A tyrosine on a strand of the target, a DUF1254 domain-containing protein from Notoacmeibacter, lay amid the site studied here, with hydrophobic side chains beside it and acidic loops nearby. The binder was a nanobody. All structures and statements about binding below came from computation, not from experiment.

Target sequence: MRPGLSALIVLAAGSATMPAHASCSQGRAIYHTPISRTELAFVTPEDAAAKTHEVDVRLGALESRAYINPSADLNQPVMTLPYQCPEDDLTEADLDACILYRGVVYALSAGETLRTLPDADKAAATQILLPNFSASLYGNPVLDAIEADGKQGDIFTLSGCGDE

Starting nanobody: QVQLVESGGGLVQPGGSLRLSCAASRSIRGFYRVGWYRQAPGKERESVASHYVFMYTYYADSVKGRFTISRDNAKNTVYLQMNSLKPEDTAVYYCTTRNFQTGKTSWGQGTQVTVSS

A model of the two together, with the target as the first chain:
Amino acid sequence: MRPGLSALIVLAAGSATMPAHASCSQGRAIYHTPISRTELAFVTPEDAAAKTHEVDVRLGALESRAYINPSADLNQPVMTLPYQCPEDDLTEADLDACILYRGVVYALSAGETLRTLPDADKAAATQILLPNFSASLYGNPVLDAIEADGKQGDIFTLSGCGDE
Amino acid sequence: QVQLVESGGGLVQPGGSLRLSCAASRSIRGFYRVGWYRQAPGKERESVASHYVFMYTYYADSVKGRFTISRDNAKNTVYLQMNSLKPEDTAVYYCTTRNFQTGKTSWGQGTQVTVSS
Repeated sequence: MRPGLSALIVLAAGSATMPAHASCSQGRAIYHTPISRTELAFVTPEDAAAKTHEVDVRLGALESRAYINPSADLNQPVMTLPYQCPEDDLTEADLDACILYRGVVYALSAGETLRTLPDADKAAATQILLPNFSASLYGNPVLDAIEADGKQGDIFTLSGCGDE
Repeated sequence: QVQLVESGGGLVQPGGSLRLSCAASRSIRGFYRVGWYRQAPGKERESVASHYVFMYTYYADSVKGRFTISRDNAKNTVYLQMNSLKPEDTAVYYCTTRNFQTGKTSWGQGTQVTVSS
């Protein structure tokens, strides 16, 4: 007499836990680096169709809004982080004088491949890379509020998601 | 605060052309964004064309090749040249700026464009 087929009962865990960041859109993503208290909080851009991003940047006590725009010349979006720029009547050179950081923005996937930063309505990247971010801030006298120990990192990890 | 006044709207036949102007109360050089939005009846407001700082110009797919944004810094004026107009371009067109330092957005009152036979 052969034994019958045993039914395998797979008990599902009773709690559904959502990964903290799995469903966050790029336009709401919040990033930190474990090296410092720097925060990058993406906010829904006013002009999502233009494929721009806006990011509230906290650097110690300093807070400013960064802008990320497409660049055909660089084939990647470019972040510009201003601080205390004059309100009007600026040339491009005058704007460059009040920029704390300007650089290409990359996304990093879990597979470590560099990719283009997702559009605001797409799933947030797990990490973003701001090349030369730490070096650009080092020794800048405008940035007295930034931690001076050089612990700024260039890689930021998804750590939260803002409200819609 | 910058104040924006649009003009140049009106009634035009399909295939025609129209030039919108936006006069600003102060210099618009160096603003993060200066541009044009539109809103047709029963539709969401949409971005049409914008100049962003650092040489980025955006056009909506529906207007590429037909519309051209430009500016005259001496007159603090932004223009939207609209060619090959279609009935689907009928909307109120708004001028807008976004201040680079404060992040504040300013809007004009709008100008009506009607494309009809």

Numbering is sequential along each chain, not by an antibody scheme. That tyrosine, target Tyr67, met binder Tyr32 and Phe100, from the first and third binding loops (CDR1 and CDR3). Aromatic CDR2 residues covered target Ala49, Ala50 and Pro70, while binder arginines paired with target Glu46, Glu54 and Asp88. Each variant was built on and compared with the baseline, the best design so far. Replaced residues are always the binder's, and the residues they touch are the target's.

The first variant changed Arg29 to Tyr in CDR1 and Thr57 to Ile in CDR2. Arg29 had rested on Leu90, while Thr57 had no steady partner. Predicted affinity was about the same, so the baseline stayed. Tyr29 added contact with Thr91 and a hydrogen bond to Glu92, but binder Ser27 let go of Asp89, perhaps cancelling the gain.

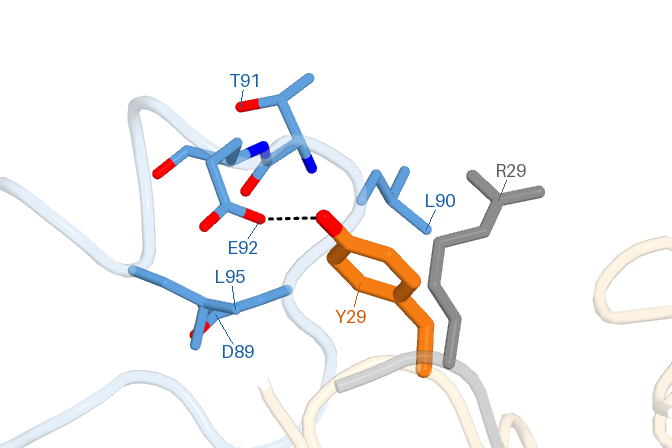
Arg29 to Tyr near target Leu90, Thr91 and Glu92, with the old side chain gray, the new one orange and target residues blue. In every panel, a dashed line is a polar contact in that particular model; the text counts only contacts that most of the models share.

Next came Ser27 to Tyr and Phe31 to Lys, both in CDR1. Ser27 had hydrogen-bonded to Asp89, and Phe31 made no lasting contact. Predicted affinity was far lower. No reliable pose emerged, so contacts could not explain the loss.

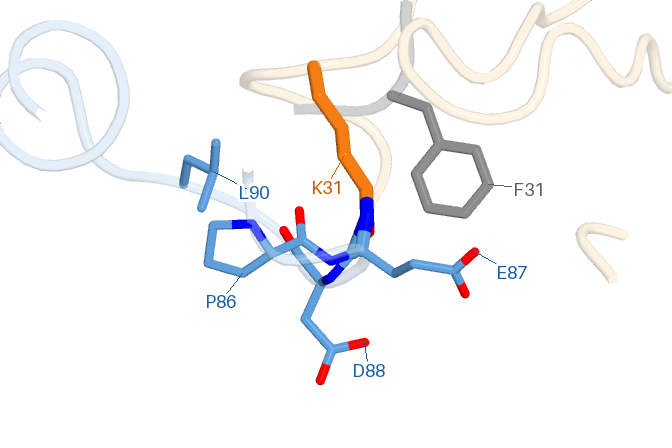
Phe31 to Lys near target Pro86, Glu87, Asp88 and Leu90.

Ser27 to Arg, Tyr58 to Phe and Asn99 to His spanned all three loops. Ser27 had bonded to Asp89, Tyr58 had covered Ala49 and Ala50, and Asn99 had grazed Tyr67 and Glu87. Predicted binding hardly moved, and nothing was kept. Phe58 covered the same helical alanines, suggesting that the tyrosine hydroxyl was dispensable.

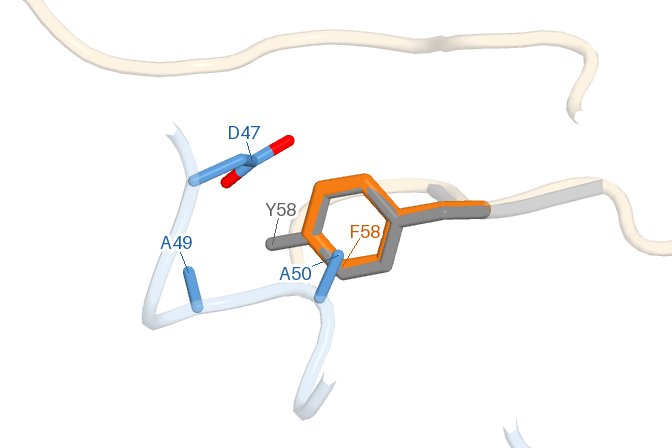
Tyr58 to Phe beside target Asp47, Ala49 and Ala50.

Another variant combined Arg29 to Lys, Tyr56 to Ile and Phe100 to Trp. Arg29 had touched Leu90, Tyr56 had held Pro70 and the Ala50 backbone, and Phe100 had nestled among Tyr67, Pro82, Cys85, Leu95 and Ile99. The set was predicted to weaken binding greatly and gave no dependable pose. Tryptophan may have been too bulky, or the Tyr56 hydrogen bond may have been missed.

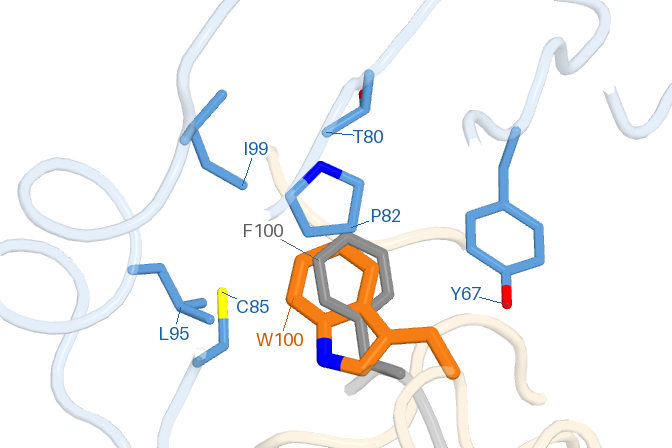
Phe100 to Trp among target Tyr67, Pro82, Cys85, Leu95 and Ile99.

Val53 to Tyr, Tyr58 to Ile and Asn99 to Arg followed. Val53 had only brushed Asn69 and Leu95, Asn99 was similarly peripheral, and Tyr58 lay on the alanines. Predicted affinity fell sharply. The complex could not be modelled with confidence, leaving the cause open.

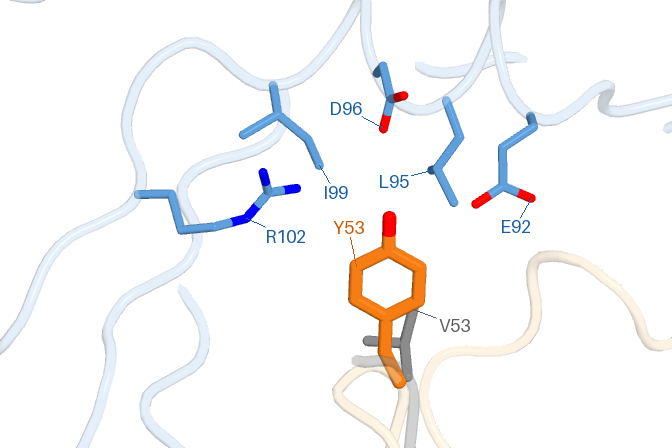
Val53 to Tyr near target Leu95, Ile99 and Arg102.

Within CDR2, Ser50 to Pro was paired with Tyr58 to Leu, altering a faint contact with Asp47 and the ring over the alanines. Modelled affinity was much lower, with no trustworthy pose. Proline, which lacks a backbone hydrogen-bond donor, might have distorted the nanobody, and leucine might have been a poor substitute for a flat ring.

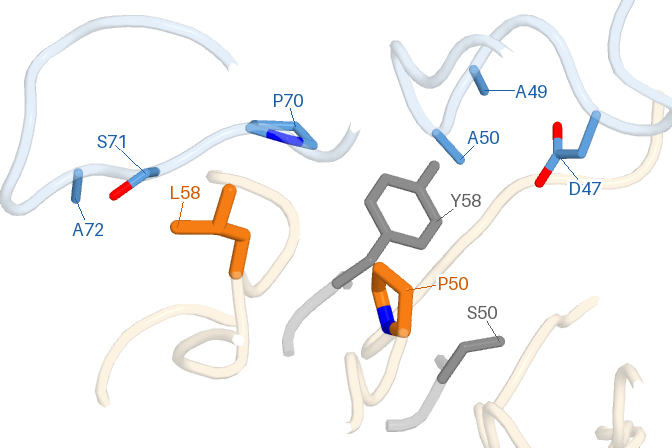
Tyr58 to Leu and Ser50 to Pro near target Asp47, Ala49 and Ala50.

Arg29 to Tyr was then combined with Met55 to Asp in CDR2. Arg29 had leaned on Leu90, whereas Met55 had no stable contact. The pair was predicted to strengthen binding and became the baseline. Tyr29 spread across Leu90, Thr91 and Glu92, and binder Phe54, Gln101 and Thr102 gained contacts with Leu95, Gln84 and Glu87, respectively. Asp55 found no steady partner in this model. Since Tyr29 had brought no net gain alongside Ile57, it could not simply be given the credit.

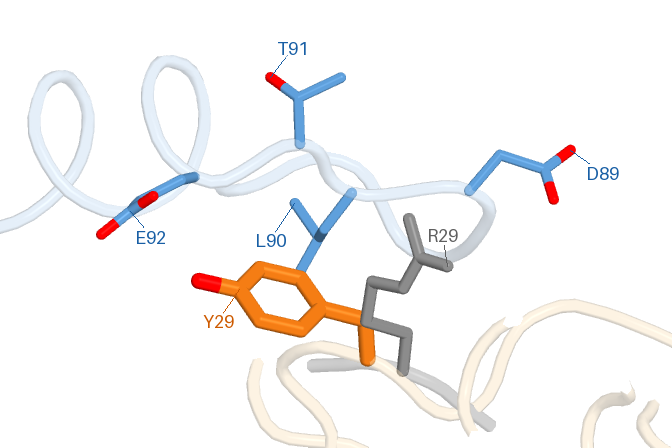
Arg29 to Tyr against target Leu90, Thr91 and Glu92.

On that baseline came Gly30 to Ser and Gln101 to Arg. Gly30 had skimmed Leu90, and Gln101 had touched Gln84 and bonded to the Cys85 backbone. Predicted affinity was essentially unchanged, and neither was adopted. Ser30 bonded to the backbone of Asp89 and Leu90, and Arg101 formed a salt bridge with Glu87. Losses elsewhere, including the bond from binder Tyr52 to Asp47, may have offset these.

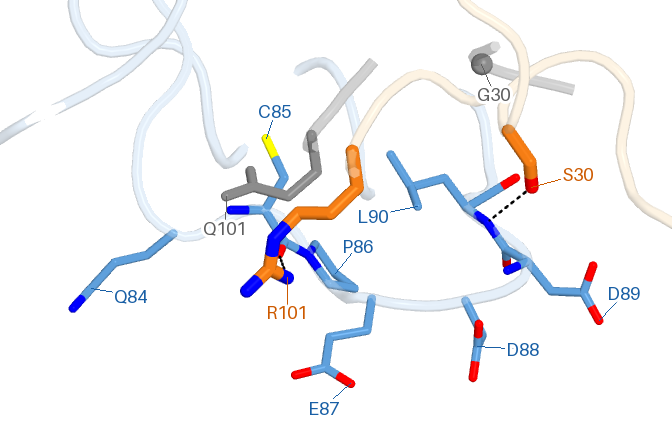
Gln101 to Arg and Gly30 to Ser along the target loop from Gln84 to Leu90.

Tyr56 to Glu, Phe100 to Gln and Gly103 to Tyr were tried together. Tyr56 had contacted Ala50, Asn69 and Pro70, Phe100 had occupied the hydrophobic patch beside Tyr67, and Gly103 had scarcely reached Tyr67. Predicted affinity was far lower. The pose shifted: Glu56 paired with target Arg102, Gln100 bonded to Asn69, Tyr103 met Arg65, and binder Tyr32 lost Tyr67 and Asn69. Trading two rings for polar side chains probably removed packing that had positioned the nanobody.

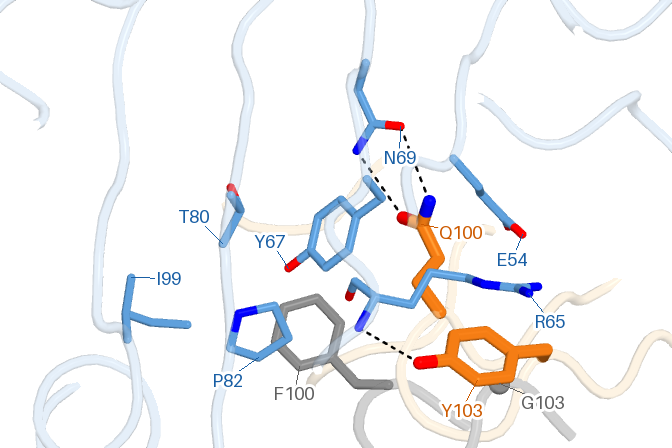
Phe100 to Gln and Gly103 to Tyr near target Arg65, Tyr67 and Asn69.

Arg33 to Thr and Phe100 to Leu involved a CDR1 salt bridge to Glu46 and the same hydrophobic patch. They were predicted to weaken binding. Thr33 made no lasting contact, and Leu100 kept only Tyr67 and Pro82. Either the missing charge pair or the reduced packing could have been responsible.

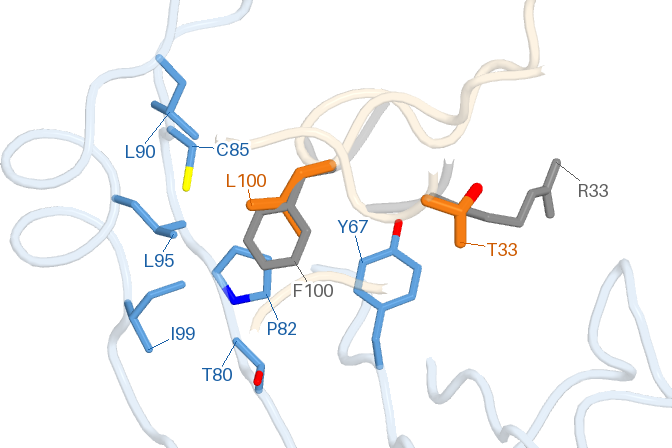
Phe100 to Leu and Arg33 to Thr, with target Tyr67, Pro82 and Leu95.

In CDR3, Arg98 to Asn accompanied Thr102 to Arg. Arg98 had bridged Glu46 and Glu54, and Thr102 had rested on Glu87. Predicted affinity was lower. Asn98 had no steady partner and the new arginine merely grazed Tyr67, suggesting that positive charge helped only where it could reach a carboxylate.

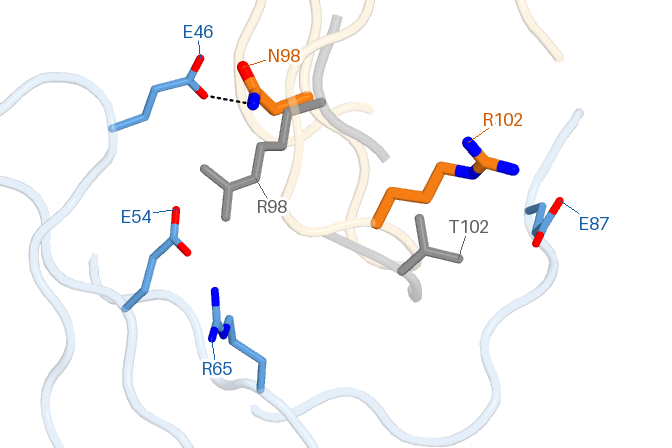
Arg98 to Asn and Thr102 to Arg, with target Glu46, Glu54, Arg65 and Glu87.

Also in CDR3, one variant joined Phe100 to Leu, Gln101 to Arg and Gly103 to Arg. The old residues had touched, in turn, the hydrophobic patch, Gln84 and Cys85, and the fringe of Tyr67. Predicted affinity was higher, and all three entered the baseline. Leu100 kept its backbone hydrogen bond to Tyr67, Arg101 kept the bond to Cys85 and reached Glu87, and Arg103 lay against Arg65 despite their like charges. Binder Phe54 gained Tyr67, and binder Ser27 engaged Asp89 and Leu90. This redistributed packing may have compensated for the smaller leucine. The result also cast suspicion on Thr33 for the earlier loss, without proving it.

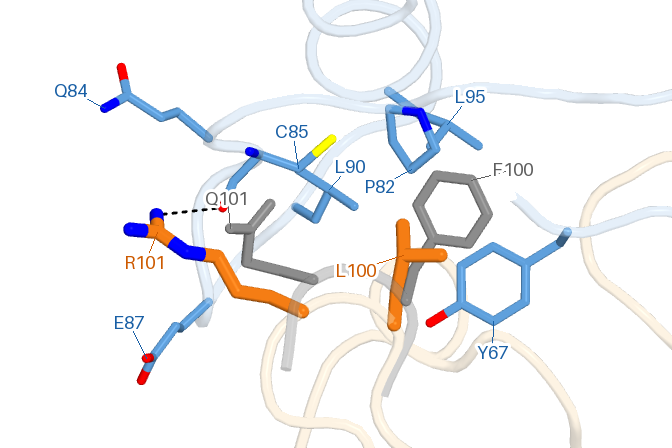
Phe100 to Leu and Gln101 to Arg near target Tyr67, Gln84, Cys85 and Glu87.

Phe54 to Glu and Tyr58 to Lys came next. Phe54 had sat against Tyr67, Thr80, Leu95 and Ile99, and Tyr58 against the alanines. The replacements were predicted to weaken binding severely. Glu54 gained a salt bridge with target Arg102 but left the hydrophobic patch, and Lys58 retained only Ala50. An added charge pair apparently could not repay the lost nonpolar contact.

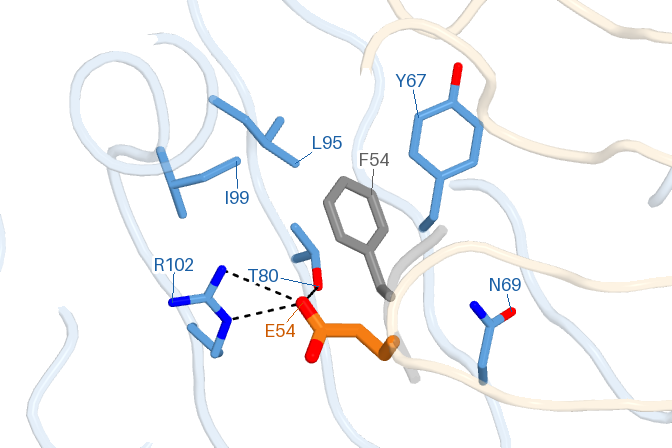
Phe54 to Glu among target Tyr67, Thr80, Leu95, Ile99 and Arg102.

Tyr58 to Lys, Arg103 to Phe and Thr105 to Leu altered the residues on the alanines, against Arg65 and hydrogen-bonded to Glu46, respectively. Computed affinity dropped steeply, and no credible pose remained. The cause was not isolated, though every variant lacking a ring at position 58 had fared badly.

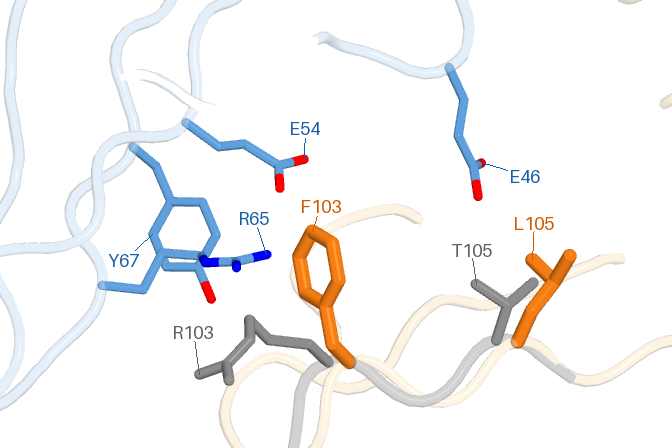
Arg103 to Phe and Thr105 to Leu near target Glu46, Glu54, Arg65 and Tyr67.

Tyr32 to Asn, Tyr52 to Lys and Tyr56 to His were made together. Tyr32 had contacted Tyr67 and Asn69, while the other two shared Ala50 and Thr52. Predicted affinity was much lower. There was no reliable pose to inspect, but losing so much aromatic surface was a plausible cause.

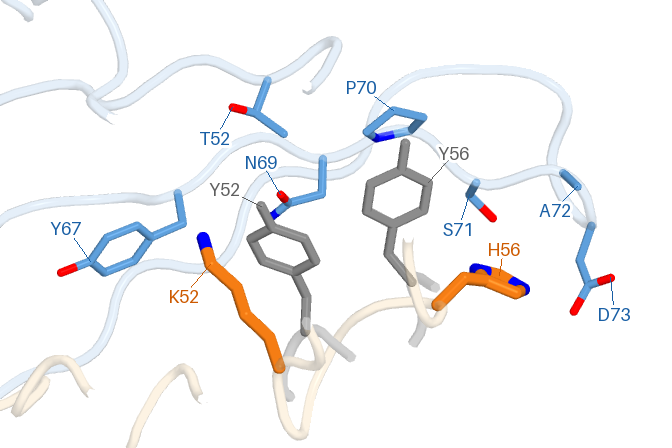
Tyr56 to His and Tyr52 to Lys near target Thr52, Asn69 and Pro70.

In CDR1, Ser27 to Met was paired with Gly30 to Leu. Ser27 had touched Asp89 and bonded to the backbone of Leu90, which Gly30 had skimmed. The pair was predicted to weaken binding. Both new side chains only brushed the acidic loop, which probably offered little to larger, nonpolar groups.

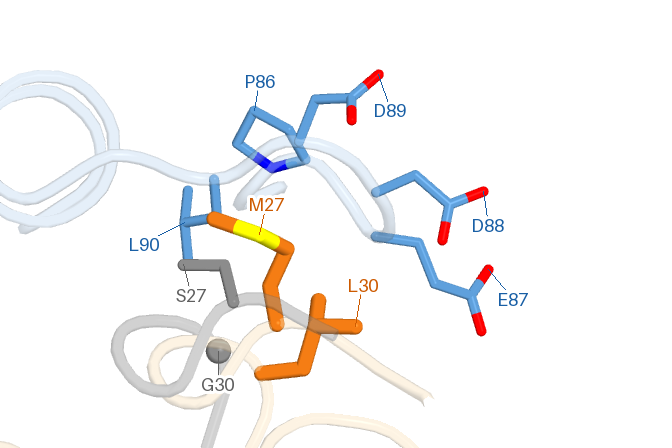
Ser27 to Met and Gly30 to Leu beside target Glu87, Asp88, Asp89 and Leu90.

The best design overall carried Arg29 to Tyr, Met55 to Asp, Phe100 to Leu, Gln101 to Arg and Gly103 to Arg. Its predicted affinity was far higher than that of the start, and in its confidently modelled interface binder Asp55 formed a salt bridge with target Arg102.

Final nanobody: QVQLVESGGGLVQPGGSLRLSCAASRSIYGFYRVGWYRQAPGKERESVASHYVFDYTYYADSVKGRFTISRDNAKNTVYLQMNSLKPEDTAVYYCTTRNLRTRKTSWGQGTQVTVSS

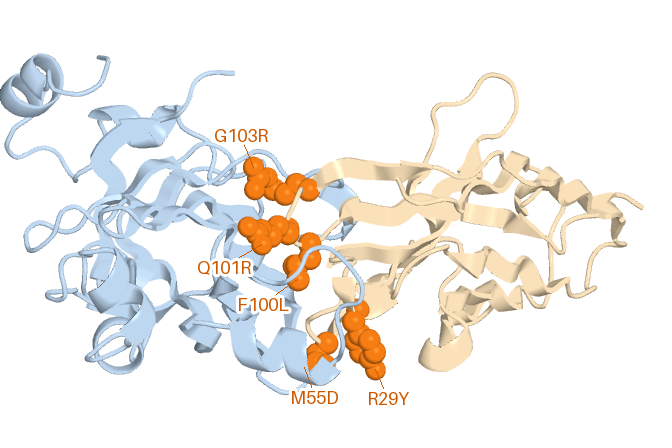
The whole final complex, with the target pale blue, the binder pale orange and side chains that differ from the start as orange spheres.

The predictions favored an aromatic core on the binder: Tyr32 and Phe54 around target Tyr67, and Tyr52, Tyr56 and either Tyr or Phe at 58 around target Ala50. They also favored keeping binder Arg33 and Arg98 against target Glu46, with Arg98 reaching Glu54 too. Position 100 suited a hydrophobic residue, with leucine preferred in the company of arginines at 101 and 103. Along target Asp89 to Glu92, the best model used a small hydrogen-bonding residue at 27 and a tyrosine at 29. Because replacements came in groups, these preferences remained inferences. The predictions disfavored trading core rings for charged or polar side chains, even for a new salt bridge, removing the paired arginines, and placing bulky nonpolar residues at 27 and 30.